# Fitting a minibinder to a Sphingomonas DUF3617 protein

A phenylalanine on one strand of the target, a DUF3617 family protein from Sphingomonas, lies where a helix, a loop and a strand of a 65-residue minibinder converge. All structures here are computed, and the binding outcomes are derived from them rather than measured.

Target sequence: MLKTITSLAALGAAALLAAAPASAAPLSGWYGKFVWEEALGRIGGEGRDGVAIFVTHTLTLGPSAGSTGCRIDAEGYQTDRHWKCTATPEMGTVIIKLFKLRPTDPGRGVSGTRLFRITRGESGLVTRLESYDATSDTSPRSGRLFSRVG

Starting binder: MPPLRTWRVSLRVTIDGKVLDIVKEVRRRSQDEATDWAIKYAEERIKVSWEDDVVIQIELLPEKQ

The predicted pose of the binder on its target:
Amino acid sequence: MLKTITSLAALGAAALLAAAPASAAPLSGWYGKFVWEEALGRIGGEGRDGVAIFVTHTLTLGPSAGSTGCRIDAEGYQTDRHWKCTATPEMGTVIIKLFKLRPTDPGRGVSGTRLFRITRGESGLVTRLESYDATSDTSPRSGRLFSRVG
Amino acid sequence: MPPLRTWRVSLRVTIDGKVLDIVKEVRRRSQDEATDWAIKYAEERIKVSWEDDVVIQIELLPEKQ
């Protein structure tokens, strides 16, 4: 007696509509320029003769960064590195991975290696360094490192 | 553990002014893992260099039925 339950074809459409909301997160919400000025201390003695030294790390996200939409530049005291990267947004975080090293830059990286991530917090951006090395081993590896400048 | 989903990975690679368009579907648990596949494909199959332009786009496809 209970075999003849006719389901309307209209009920099947719900499965198709439920699939539409599962879009990949857009990177465009992260487009911009982010800077971390890494202080390395002083050289040349204390007081009037010393000079503070820095390395500036710049993350650029978006079309202005070139083909992969992600560039990391590290420039400053004895440092001149330019890397291509990828950026993957995920729920308030962007994950930065190595793509290519400029051939004249020192080091060898494996493409796809996670470099660092940046998370939106209530009081601003929080960086967590993963495989990305600070210039100094006394520099923090997490905290308010990269901040948006444009 | 997140479930496997189907991701459409699109790569547009420009080598010496010539455009190559590659579209693949992969089953991965996150956008991050689908991106890993795209990076490996660009490195290992296409063998892109620093000078080459590579655009990667990742789309999450709807579940079947």

Each mutant is built on the running best, initially the starting binder. Residues belong to the binder unless marked as the target's.

## 1. D32W and W50D

Helix residue D32 forms salt bridges with target K97 and R114, while loop residue W50 rests against target H82–K84 and K100–P103. Following D32W and W50D, how does binding compare with the running best?

Prediction: It is far worse. No reliable pose emerges, and either substitution could be responsible.

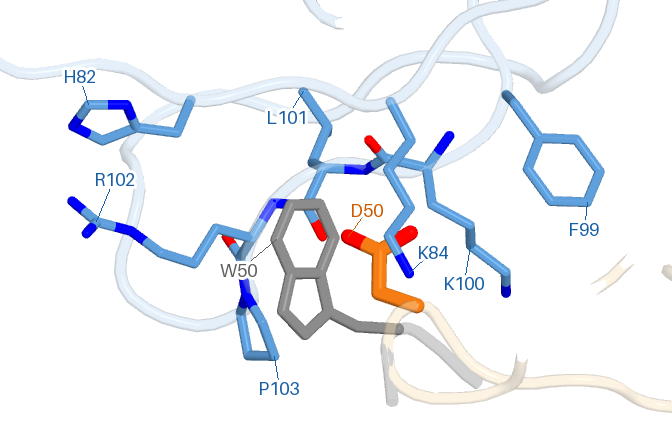
W50D overlaid on the earlier pose near target K84 and R102, with the old side chain gray, the new orange and the target blue. Each close-up shows one of several predicted models, with close polar atoms joined by dashes; the text counts only contacts that most of the models share.

## 2. D32E, A34V and V55K

D32 pairs with target K97 and R114, helix residue A34 has no steady contact, and strand residue V55 grazes target S67. Do D32E, A34V and V55K make the binder less effective?

Prediction: No, more effective, and this becomes the running best. E32 keeps both salt bridges despite nearing target E90, and K55 hydrogen-bonds to the backbone of target S67. That bond may help, though it is not tested alone.

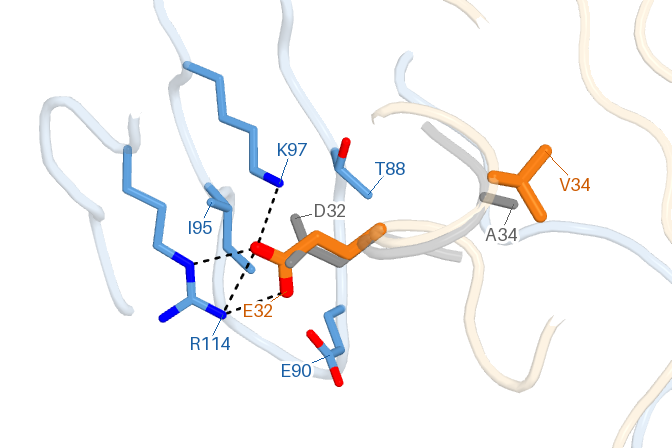
D32E and A34V with target E90, K97 and R114.

## 3. R5K and Q31M

Strand residue R5 lacks a steady partner; helix residue Q31 touches target T88 and hydrogen-bonds to the backbone of target A25. What do R5K and Q31M do to affinity?

Prediction: They lower it. M31 still meets target T88, but its nonpolar side chain cannot replace the hydrogen bond, a plausible cost.

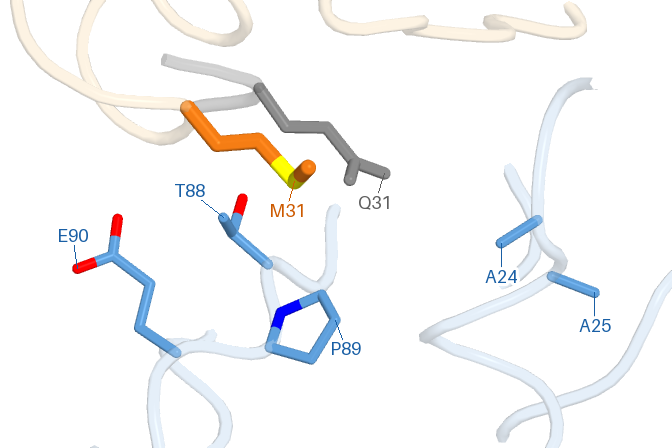
Q31M with target A25 and T88.

## 4. S49E

Loop residue S49 only brushes target K100. Is S49E one to keep or toss?

Prediction: Keep; binding improves, giving a new running best. E49 also only brushes the lysine, so contacts do not explain the gain, though longer-range charge attraction might.

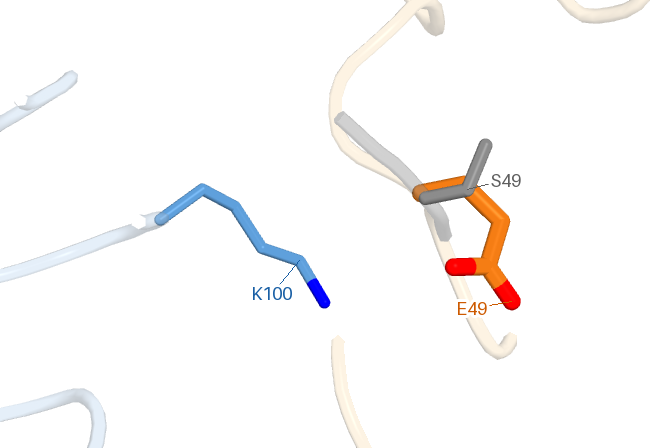
S49E with target K100.

## 5. I39N and W50S

Helix residue I39 lies against target T86, F99, S111 and G112, and W50 spans its broad patch. Are I39N and W50S bad news for binding?

Prediction: Yes, very bad news. The binder finds no dependable placement, probably because polar groups replace large hydrophobic surfaces.

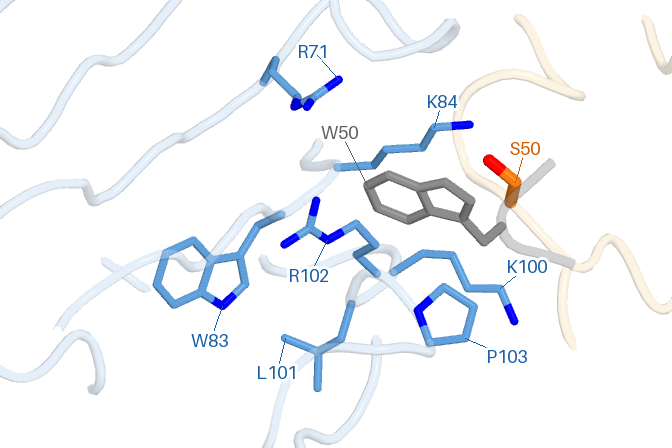
W50S overlaid on the earlier pose near target W83 and R102.

## 6. T35V and K55Q

Helix residue T35 touches target T86 and hydrogen-bonds to target T88; K55 bonds to the target backbone at P63 and S67. Do T35V and K55Q compromise recognition?

Prediction: No, recognition improves, and both carry forward. V35 still meets target T86, while Q55 merely grazes target S67. With hydrogen bonds lost, the gain is puzzling; valine may be cheaper to bury than threonine.

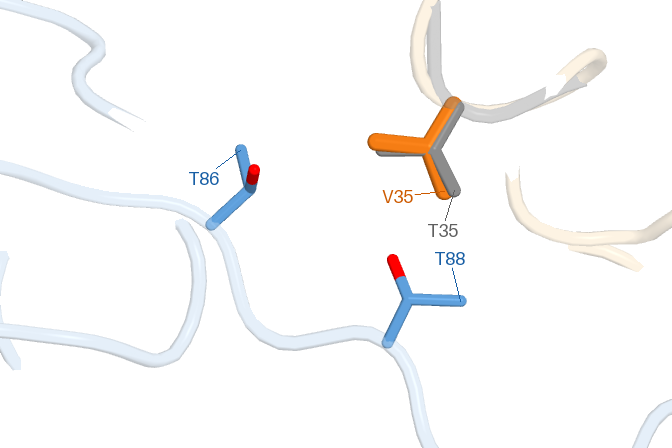
T35V with target T86 and T88, the old binder overlaid on the new pose.

## 7. E32D, I46K and Q55K

E32 pairs with target K97 and R114, helix residue I46 has no lasting contact, and Q55 skims target S67. After E32D, I46K and Q55K, how does binding compare?

Prediction: It is far worse. D32 keeps the salt bridges, K55 skims the serine, and E43 stops packing against target K100. Earlier running bests tolerate D32 and K55, so suspicion falls on K46, which has no steady partner but might disturb the binder's own packing.

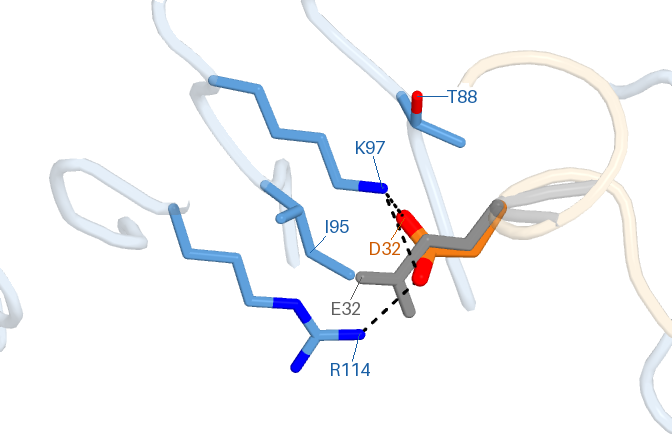
E32D with target K97 and R114, the old binder overlaid on the new pose.

## 8. V48N

Loop residue V48 leans on target F99 and makes a backbone hydrogen bond to target K100. Does V48N render the binder less effective?

Prediction: Yes, far less effective. No convincing complex forms, suggesting that a polar amide is a poor partner for the aromatic ring.

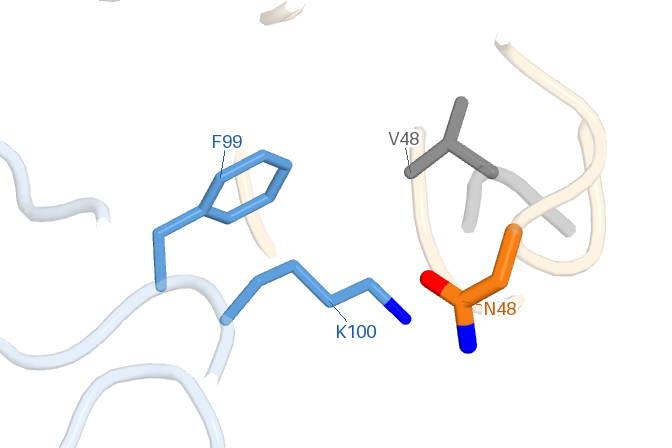
V48N overlaid on the earlier pose near target F99 and K100.

## 9. E49D, L60R and K64I

E49 brushes target K100, strand residue L60 touches target S23, and loop residue K64 has no steady contact. What do E49D, L60R and K64I do to affinity?

Prediction: They lower it sharply. R60 reaches target A22 and S23, and E43 loses its packing against target K100, but these shifts hardly explain the drop.

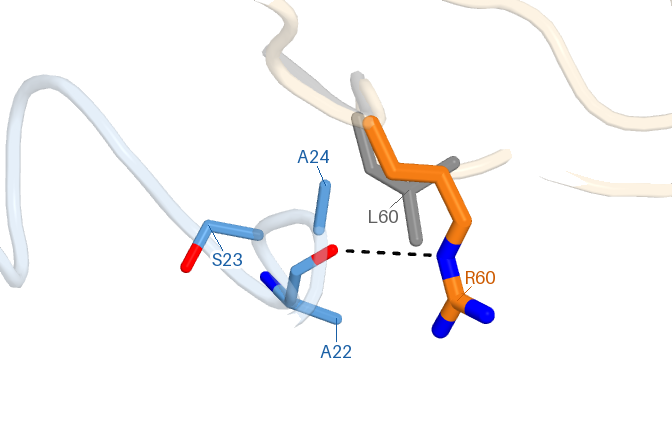
L60R with target A22, S23 and A24.

## 10. W7I, D36H and E49Q

Strand residue W7 touches target A24, helix residue D36 forms a salt bridge with target K97, and E49 grazes target K100. Keep or toss W7I, D36H and E49Q?

Prediction: Toss; binding worsens. H36 trades the salt bridge for hydrogen bonds to target K97 and G112, I7 loses contact, and V48 leaves target F99. Removing acids near target lysines may contribute.

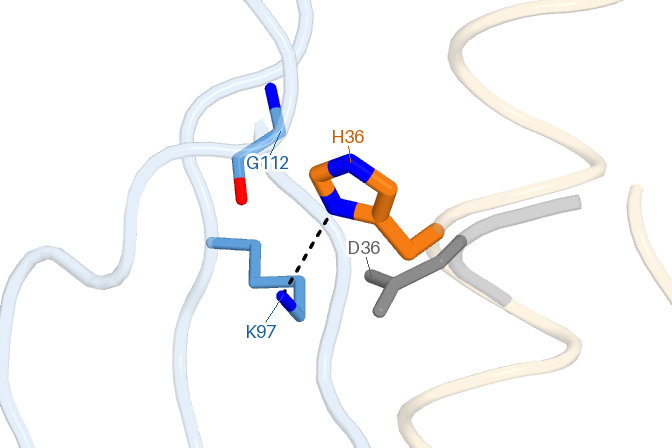
D36H with target K97 and G112.

## 11. L20Y, E25T and I58M

Of strand residues L20, E25 and I58, only I58 steadily touches the target, at A24. Are L20Y, E25T and I58M bad news?

Prediction: Yes, binding weakens. None of the new residues holds a contact, and I39 loses target G112. Altered packing within the binder could also matter.

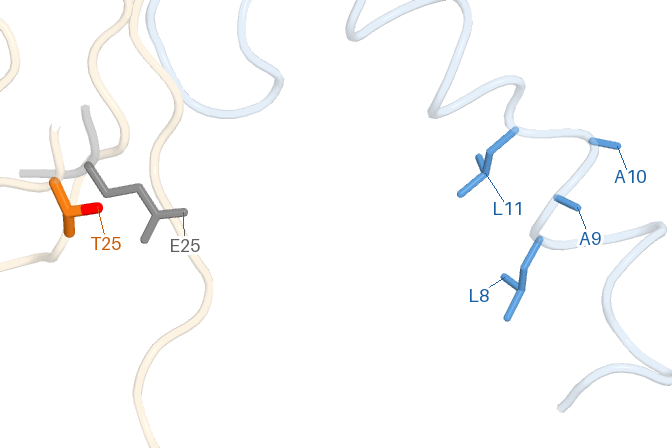
E25T with target L8 through L11.

## 12. V35D, R45N and K64E

V35 rests on target T86; helix residue R45 and loop residue K64 lack steady partners. Do V35D, R45N and K64E compromise recognition?

Prediction: Yes, recognition suffers. D35 hydrogen-bonds to target T86, but that may not repay the cost of stripping water from a charge.

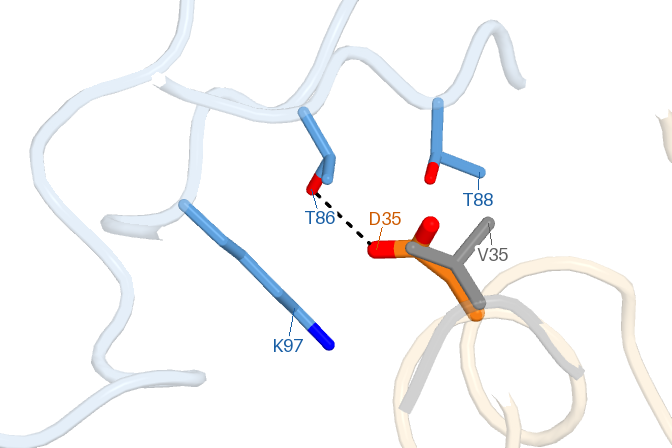
V35D with target T86, T88 and K97, the old binder overlaid on the new pose.

## 13. W50Q

W50 nestles among target R71, H82–K84 and K100–P103. Following W50Q, how does binding compare with the running best?

Prediction: It is far worse, with no trustworthy pose. This substitution isolates the tryptophan, whose flat ring probably covers a surface that glutamine cannot.

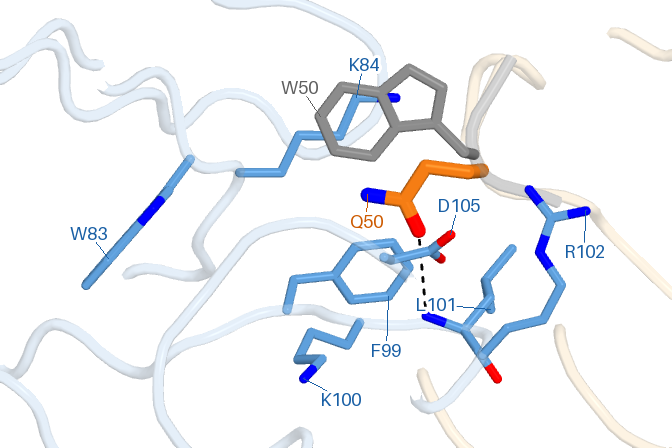
W50Q with target W83, K84 and R102.

## 14. E32D, A42L and Q55K

E32 pairs with target K97 and R114 but lies near the acidic target E90. Helix residue A42 touches target F99, and Q55 skims target S67. Do E32D, A42L and Q55K make the binder less effective?

Prediction: No, more effective, and this becomes the running best. L42 meets target F99, D32 keeps its salt bridges and touches target I95, and K55 bonds to the target backbone at P63 and S67. Mutant 7 shares two substitutions, so the contrast lies in gaining L42, retaining I46, or both.

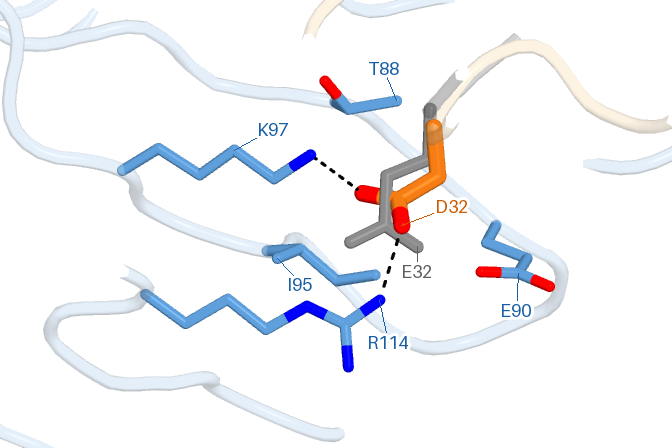
E32D with target I95, K97 and R114.

## 15. V35L, K47L and D52N

V35 sits against target T86 and T88. In the loop, K47 has no steady partner and D52 makes a backbone hydrogen bond to target K84. What do V35L, K47L and D52N do to affinity?

Prediction: They lower it greatly. N52 loses that bond, L35 keeps only target T86, and I39 leaves target T86 and K97, perhaps crowded by the leucine.

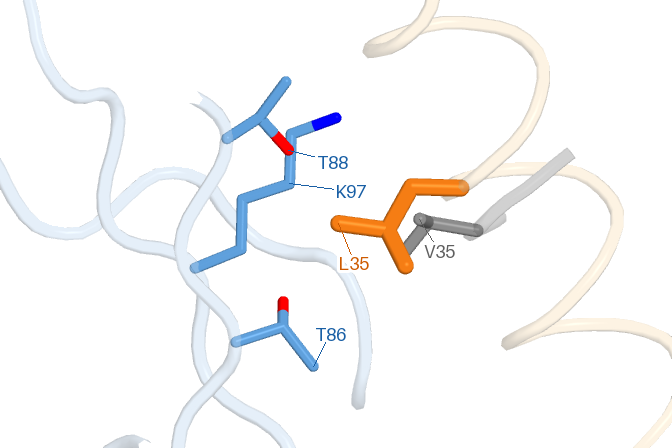
V35L with target T86, T88 and K97.

## 16. E43D, D53A and V54I

Helix residue E43 engages target K100 and S111. On the strand, D53 touches target S67, while V54 meets target F99 and makes backbone bonds to target S67 and T68. Keep or toss E43D, D53A and V54I?

Prediction: Toss; binding worsens greatly. The shorter D43 keeps its salt bridge but loses target S111, A53 hardly makes contact, and I54 and K55 lose their hydrogen bonds. The strand may be pulling away.

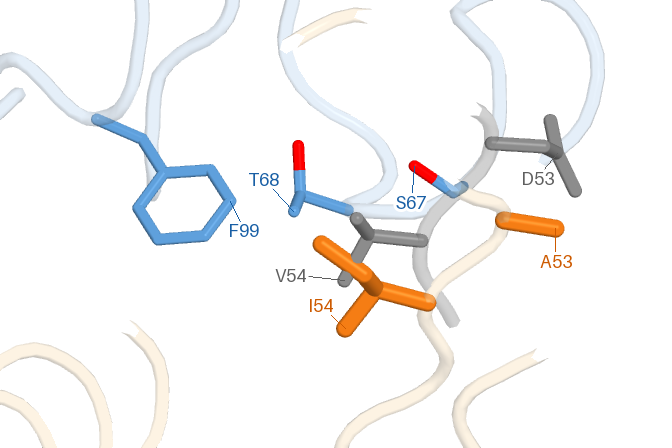
V54I and D53A with target S67, T68 and F99.

## 17. V35T and V48N

V35 contacts target T86 and T88, and V48 contacts target F99 and K100. Are V35T and V48N bad news?

Prediction: Yes, very bad news. T35 hydrogen-bonds to target T88 and N48 keeps its backbone bond, but both lose their packing. Mutant 8 suggests that V48N alone could account for this.

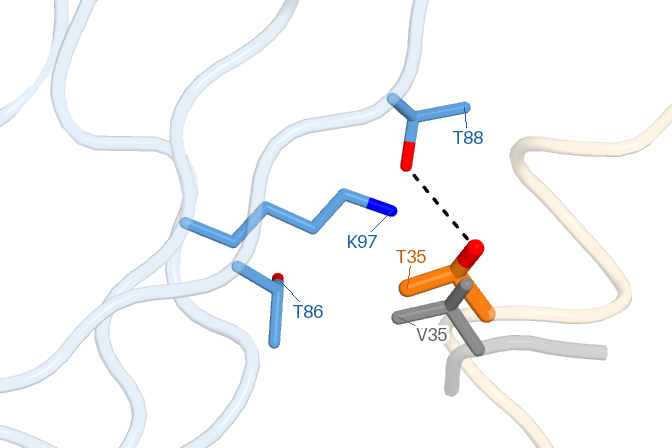
V35T with target T86 and T88.

## What this target wants

The overall best is mutant 14, which carries A34V, T35V, A42L, S49E and V55K and is predicted to bind far better than the start.

Final binder: MPPLRTWRVSLRVTIDGKVLDIVKEVRRRSQDEVVDWAIKYLEERIKVEWEDDVKIQIELLPEKQ

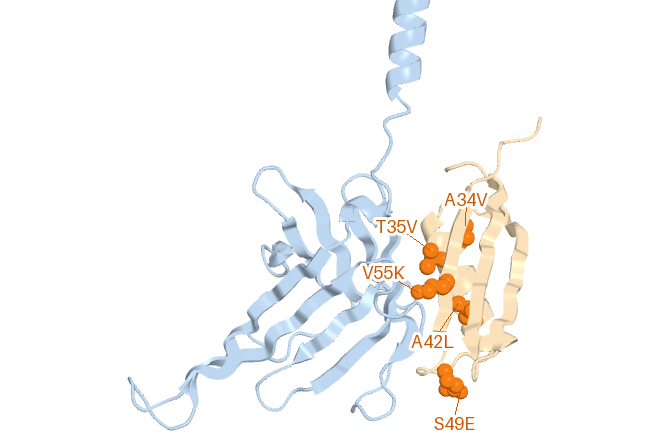
The final complex, with the target pale blue, the binder pale orange and side chains changed from the start as orange spheres.

The predictions favor tryptophan at binder position 50 and valine at 48, the positions where a single polar replacement is enough for a large loss. With less direct evidence, they favor hydrophobic I39, L42 and V54 around target F99, and a compact valine at 35 against target T86 and T88.

Around this core, they favor acids facing the target's basic residues: aspartate or glutamate at 32 for target K97 and R114, D36 for target K97, and E43 and E49 near target K100. They also favor keeping V54 hydrogen-bonded to the target loop at S67 and T68.

The clearest things to avoid are polar replacements at 48 and 50. Charge or extra bulk at 35, lysine at 46 and a shorter acid at 43 also accompany weaker predicted binding, though only alongside other substitutions.